# A minibinder at the surface of a transglutaminase-like protein

We started with a 70-residue minibinder of three helices, lying against a transglutaminase-like domain-containing protein.

The target sequence: MNIVQEFEKIRDIPYRIPLSTTERDDCCSGKSEQLLKILKVAGHGARYRVCTFRWSDLNLPNWVEQVPHENECTHTYIEILLDGEWKIVDATWDRGLKNIFAVNNNWDGRSNTEVAVPVRKLFSPKQSAEYMKRSATTDAIAEDLKKNGKFYEAFNRWLETKRREPRTK

The starting binder: MSSSDSPEWERRYVRKMYRDLQELKQEGLSLEEFKELVEKYIAGIDTEEEYKKAYKELKKFIKEIRKKRK

Computed backbone of the complex, before any changes:
Amino acid sequence: MNIVQEFEKIRDIPYRIPLSTTERDDCCSGKSEQLLKILKVAGHGARYRVCTFRWSDLNLPNWVEQVPHENECTHTYIEILLDGEWKIVDATWDRGLKNIFAVNNNWDGRSNTEVAVPVRKLFSPKQSAEYMKRSATTDAIAEDLKKNGKFYEAFNRWLETKRREPRTK
Amino acid sequence: MSSSDSPEWERRYVRKMYRDLQELKQEGLSLEEFKELVEKYIAGIDTEEEYKKAYKELKKFIKEIRKKRK
């Protein structure tokens, strides 16, 4: 197994926040779950990490930012045990978003990637695992969507407009 | 750019335990046993006291494994 190739496959799933309890999770939590499973099957130590960030720190356009939503949010990535050290592996932003976010393009399979968001608070490994279980329930997802779903829809639309723009260098 | 936020004591214990498990692997520990031990002793614990206890337990386990192989 080539862990860089698996990282790149998962990274390049277009990032999308699910808008219903039955939609596939292609946001940070779903991508992290896929990567964790693959790496564990391959024999690597791997664990979740959960942090908080604020949507206001992401430079969203006014038409997205103005949609009512909770400003504090969680972000999930993984750590992989490489040569006796935990390394950050964050496959969140796909290459289609390189004009608005820092995409992890050149992971060497040995060093930390960048974390996809500006971290405010970091959960411990146990707290991260517990959060992932708690947040994945149908009731938790439905509650989140009740509060924030219109915002997520606007955010997803913004991402699609950015993927479709002609690229300039 | 981003660095690990892991405390230095976590890094020390993780390196020690990982090195010990790699030695057992070279001595014939299976990949499945290696994965189980990483999960048990390294991947899911939070505090320095938990790591200290895990390290003591791993050392005892290693002694027992090596004793049985004689």

On the binder's first helix, V14, R15 and Y18 gathered around the target's turn at G84. On the second, I42 lay against target L81 and W86, while E39 paired with target K40. The following loop placed binder D46 beside target S124 and K126. All the structures and outcomes here were computed, not measured.

## The second helix and its surroundings

We began with F34K+E39R+D46Y. F34 had grazed target G43, E39 had paired with target K40, and D46 had hydrogen-bonded to target S124 and the K126 backbone. As a result of these edits, predicted affinity decreased. No reliable pose emerged, but setting arginine opposite a lysine may have turned attraction into repulsion.

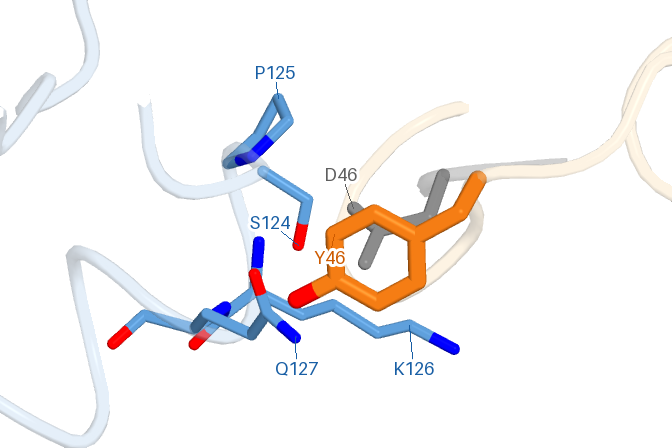
D46Y, overlaid on the earlier pose, with the old side chain gray, the new one orange, and target S124, P125, K126 and Q127 blue. Dashes in these pictures mark polar contacts in a single prediction; a bond that most other predictions lack is treated as absent in the text.

Next came Y18K+G44D. Y18 had rested on target L81, D83 and G84, while G44 had just reached target K126. Carrying this pair, the modelled complex appeared less stable than the baseline, our best design so far. Its placement was uncertain; perhaps a flexible lysine covered the turn less well than a flat ring.

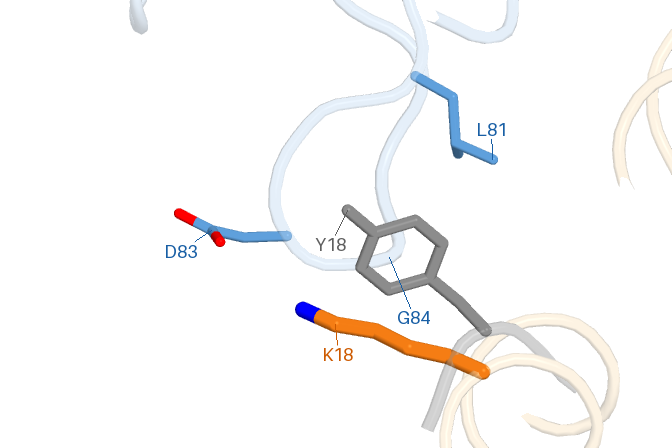
Y18K beside target L81, D83 and G84.

In L31N+E39D+Y51F, the acid facing target K40 was shortened. L31 had brushed target G43, and Y51 target R47 and W86. With these edits, the binder was expected to attach far more firmly, and this became the baseline. D39 kept the salt bridge, N31 settled against target G43, and F51 made no lasting contact. Binder K35 moved from target G43 to K40, and binder V38 met target G45 and L81, although binder E10 lost its bridge to target R47. The second helix seemed better seated, but no single edit could be credited.

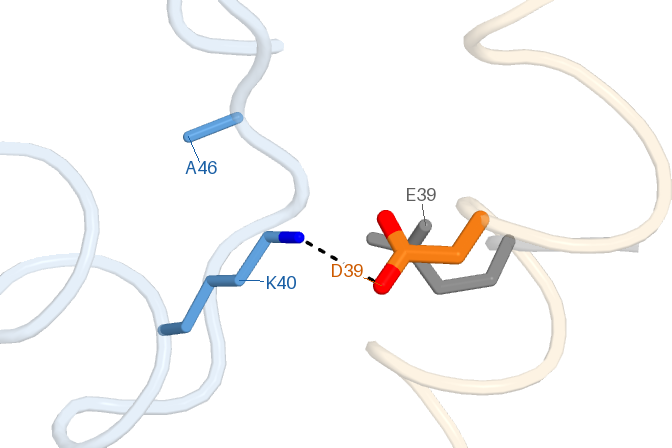
E39D beside target K40 and A46.

## The first helix and the target's turn

Y18E+F34L+E50S replaced the ring on the turn, which now also hydrogen-bonded to the target's D83 backbone. F34 had skimmed target G43, and E50 had paired with target K126. Computed affinity fell sharply as a result. There was no dependable pose, though an acid near target D83 could have added repulsion to lost packing.

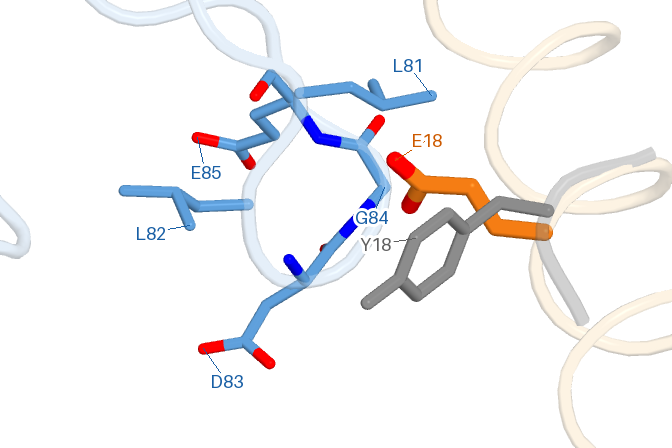
Y18E, overlaid on the earlier pose, with target L81 through E85.

R15K+D46E preserved both charges. R15 had leaned on target G84, and D46 had bonded to target S124 and K126. The predicted complex appeared far less stable than the baseline. Without a settled pose the cause stayed open, but matching charges was evidently not enough.

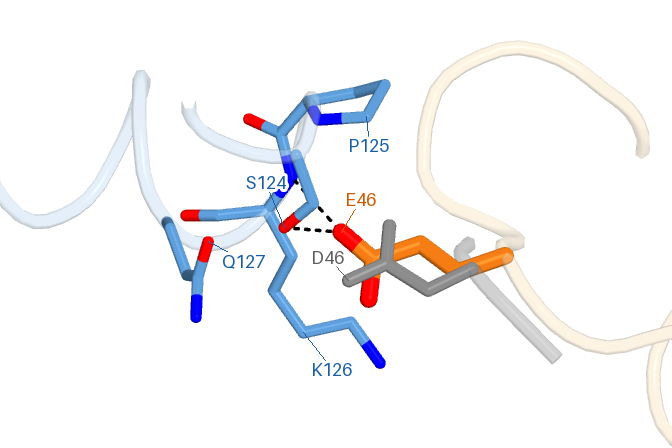
D46E beside target S124 through Q127.

Y18V+D39P changed the ring over target L81 and the partner of target K40. Carrying both edits, the binder was predicted to hold much less firmly. It could not be placed reliably. Valine has little reach, and proline both removes the charge and tends to disrupt helices, so either might have contributed.

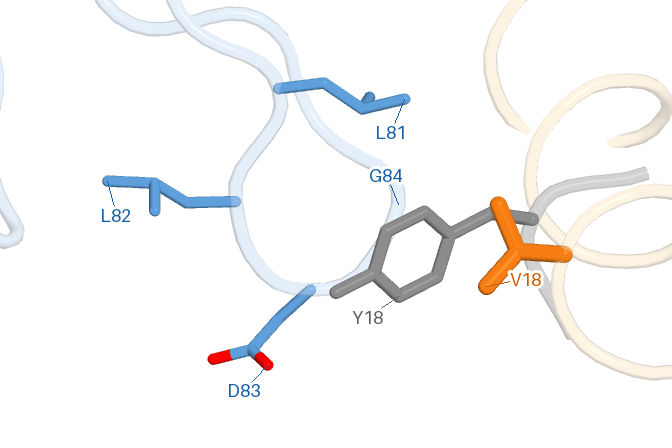
Y18V beside target L81 through G84.

## The binder's loop and target W86

A43F+G44A+D46E altered the loop. A43 had nestled against target W86 and R47, hydrogen-bonding to the latter through its backbone; G44 had grazed target K126, and D46 had held target S124 and K126. With these edits, predicted affinity dropped steeply. No clear pose remained, and crowding at binder position 43 was one possible cause.

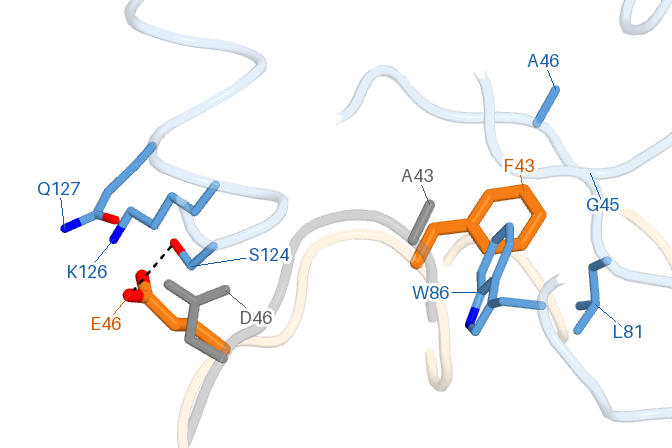
D46E and A43F with target residues including L81, W86, S124 and K126.

Then came M1N+D39E+A43L. M1 had brushed target I88, D39 had paired with target K40, and A43 had sat against target R47 and W86. The modelled complex looked less stable than the baseline. N1 found no steady partner and E39 kept the bridge, while L43 touched target G45 and W86 without the backbone bond to R47. The pose shifted, and binder R15, N31 and K35 lost contacts, suggesting that leucine had levered the binder out of position.

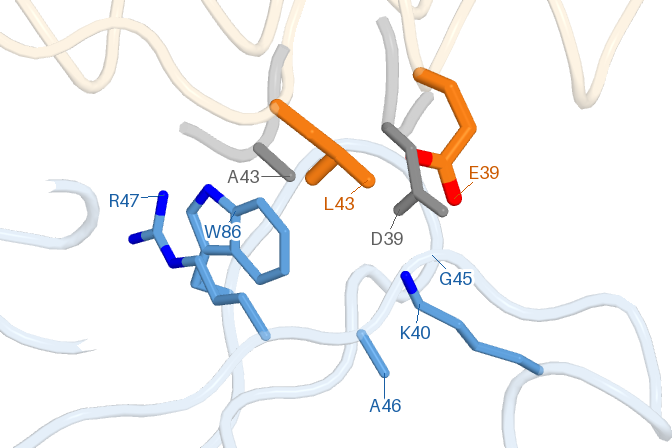
A43L and D39E with target K40, G45, R47 and W86.

D39N+A43F revisited those contacts with target K40, R47 and W86. This binder was expected to attach less firmly. Neutral N39 lost the salt bridge, and F43 lay on target G45, A46 and W86, again without the backbone bond. In the shifted pose, binder E10 and V14 regained contacts, but R15, N31 and K35 lost theirs. A larger hydrophobic group seemed to buy local packing at the expense of the overall fit.

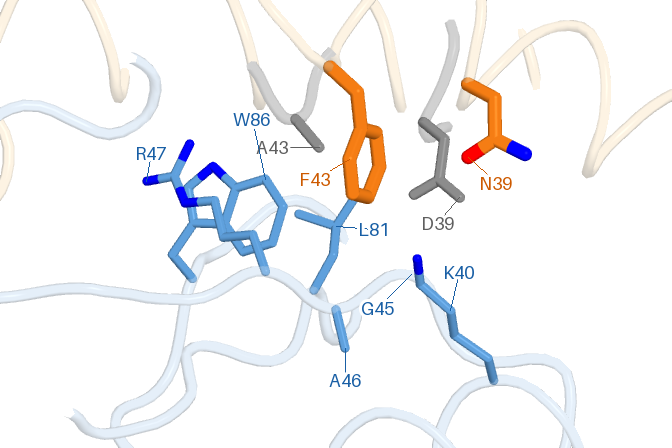
A43F and D39N with target residues including K40, G45, A46 and W86.

## Contacts around target G84

R15Y+Y18K changed two neighbours on the first helix: R15 had touched target G84, and Y18 had covered target L81, D83 and G84. As a result, computed affinity decreased greatly. The pose was unresolved, but a ring at position 15 apparently could not stand in for one at 18.

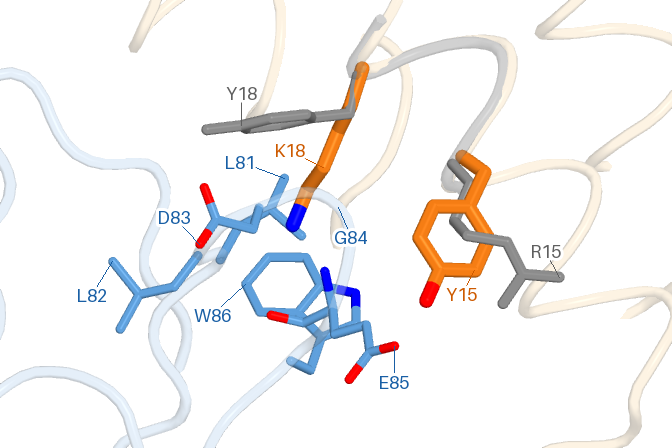
Y18K and R15Y, overlaid on the earlier pose, with target L81 through W86.

V14S+N31G shortened two side chains. V14 had lightly touched target L81, G84 and W86, and N31 had rested on target G43. Carrying these edits, the computed complex appeared much less stable than the baseline. No trustworthy pose showed why; lost packing and a helix loosened by glycine were both plausible.

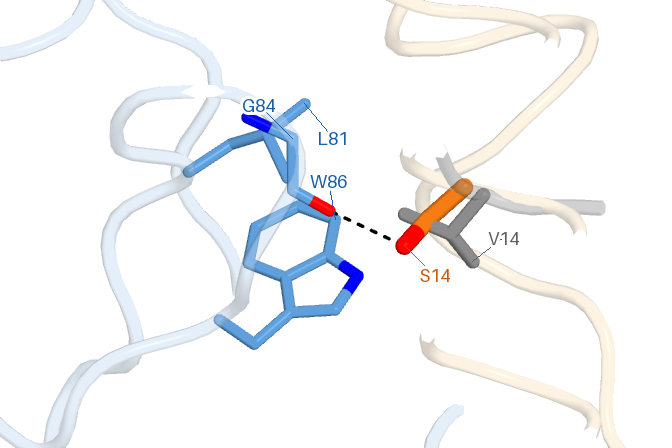
V14S beside target L81, G84 and W86.

R15W+D46G replaced the arginine on target G84 and the aspartate bonded to target S124 and K126. The binder was predicted to attach far less firmly. Its position was uncertain, but glycine has no side chain to accept hydrogen bonds, which may have released the loop.

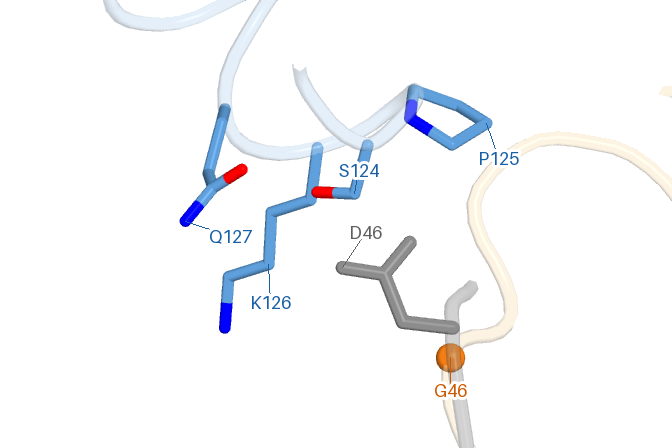
D46G beside target S124 through Q127.

## The binder's loop and target P125

In E32K+G44Y+D46E, E32 had lacked a steady partner, G44 had skimmed target K126, and D46 had bonded to target S124 and K126. As a result of these edits, predicted affinity rose substantially, and all three were carried forward. Y44 lay against target R47 and P125. E46 kept the hydrogen bond to target S124 and still touched K126, though without the backbone bond, while binder K32 stayed unengaged. Binder A43 lost its packing on target R47, and binder E50 its bridge to target K126.

Tyrosine's broad face suits both a proline ring and an arginine side chain, so that new surface plausibly outweighed the losses. D46E had also appeared in two much poorer designs, a reminder that a group's outcome does not settle the worth of each edit.

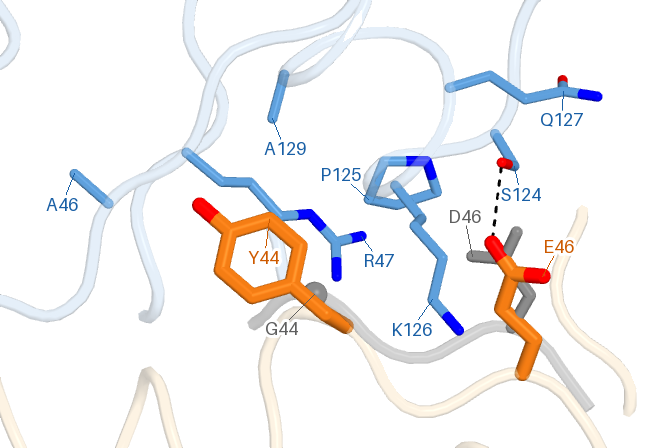
D46E and G44Y with target residues including R47, S124, P125 and K126.

K25F+D39Y+Y44K followed. K25 had hydrogen-bonded to the target's G43 backbone, D39 had paired with target K40, and Y44 had covered target R47 and P125. The modelled complex appeared far less stable than the new baseline. No pose could be trusted, but two polar links were probably gone, and lysine may have been repelled by target R47.

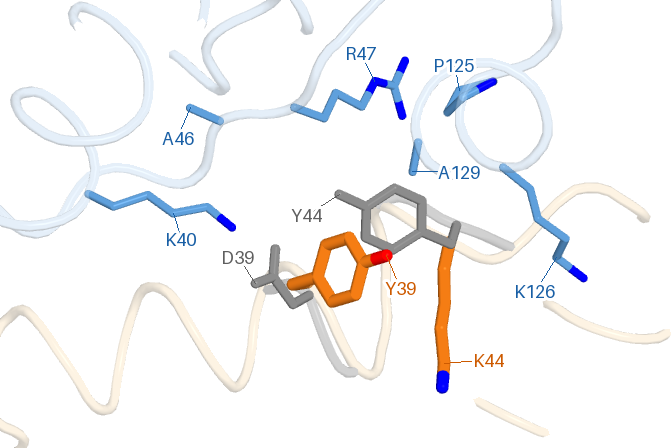
Y44K and D39Y, overlaid on the earlier pose, with target residues including K40, R47 and P125.

## The helices, from periphery to contact face

Q26G+K68E changed two residues that had made no consistent contact with the target. This binder was expected to attach about as firmly, and the baseline stayed. Neither replacement engaged the target, which likely explained the indifference.

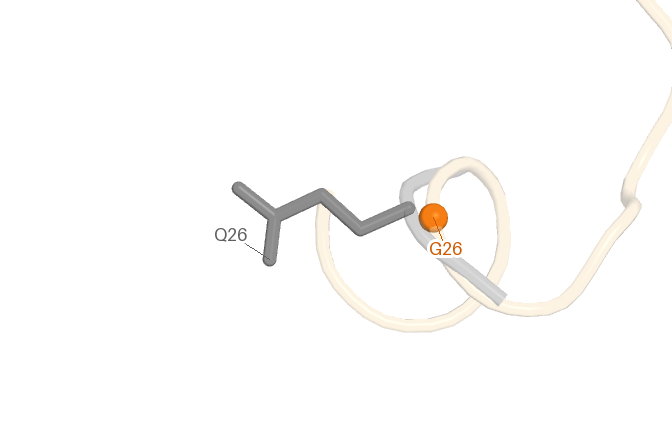
Q26G, with no target residue near enough to draw.

In Y18H+K35A, Y18 had lain on target L81, D83 and G84, and K35 against target K40. With this pair, predicted affinity increased, and both edits were kept. H18 touched target L81, L82 and G84 and hydrogen-bonded to the G84 backbone, while A35 still met target K40. Binder R15 lost a salt bridge to target E85, and binder V38 and I42 lost packing on target L81 and W86, respectively. The smaller ring may have suited the turn, or alanine may have relieved repulsion between lysines; the pair did not separate these ideas.

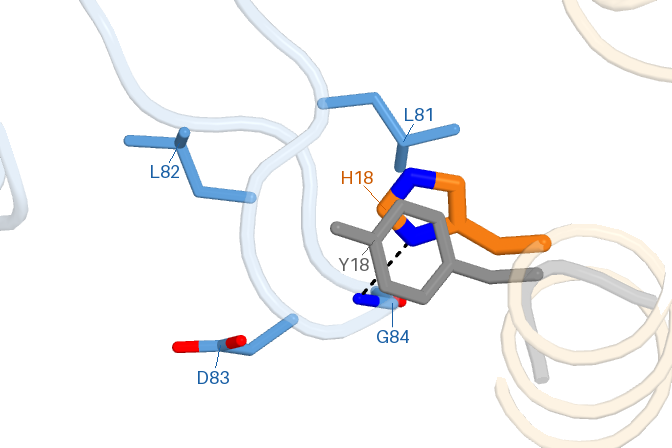
Y18H beside target L81 through G84.

## The whole interface

That design was the best overall, predicted to bind far better than the start. It carried Y18H+L31N+E32K+K35A+E39D+G44Y+D46E+Y51F.

Its sequence: MSSSDSPEWERRYVRKMHRDLQELKQEGLSNKEFAELVDKYIAYIETEEEFKKAYKELKKFIKEIRKKRK

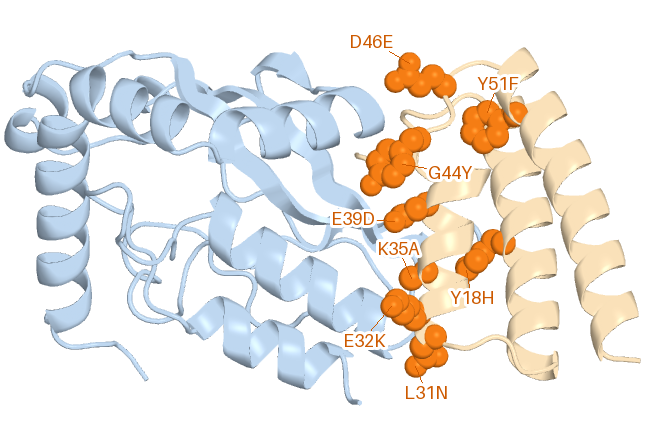
The final complex, with the target pale blue, the binder pale orange, and side chains that differ from the start as orange spheres.

So what did this target want? Since edits always came in groups, the lessons remained inferences. The predictions favored a ring capable of hydrogen bonding at binder position 18, over the target's L81 to G84 turn, and an acid at 39, facing target K40. In the binder's loop, they favored a small alanine at 43 against target W86, an aromatic at 44 across target R47 and P125, and an acid at 46 to bond with target S124. Supporting these were binder R15 on the turn, polar K25 and N31 near target G43, and compact A35 beside target K40.

They disfavored designs that added bulk at binder position 43, gave up the ring at 18, removed the acid at 39 or 46, or put glycine or proline on the second helix's contact face.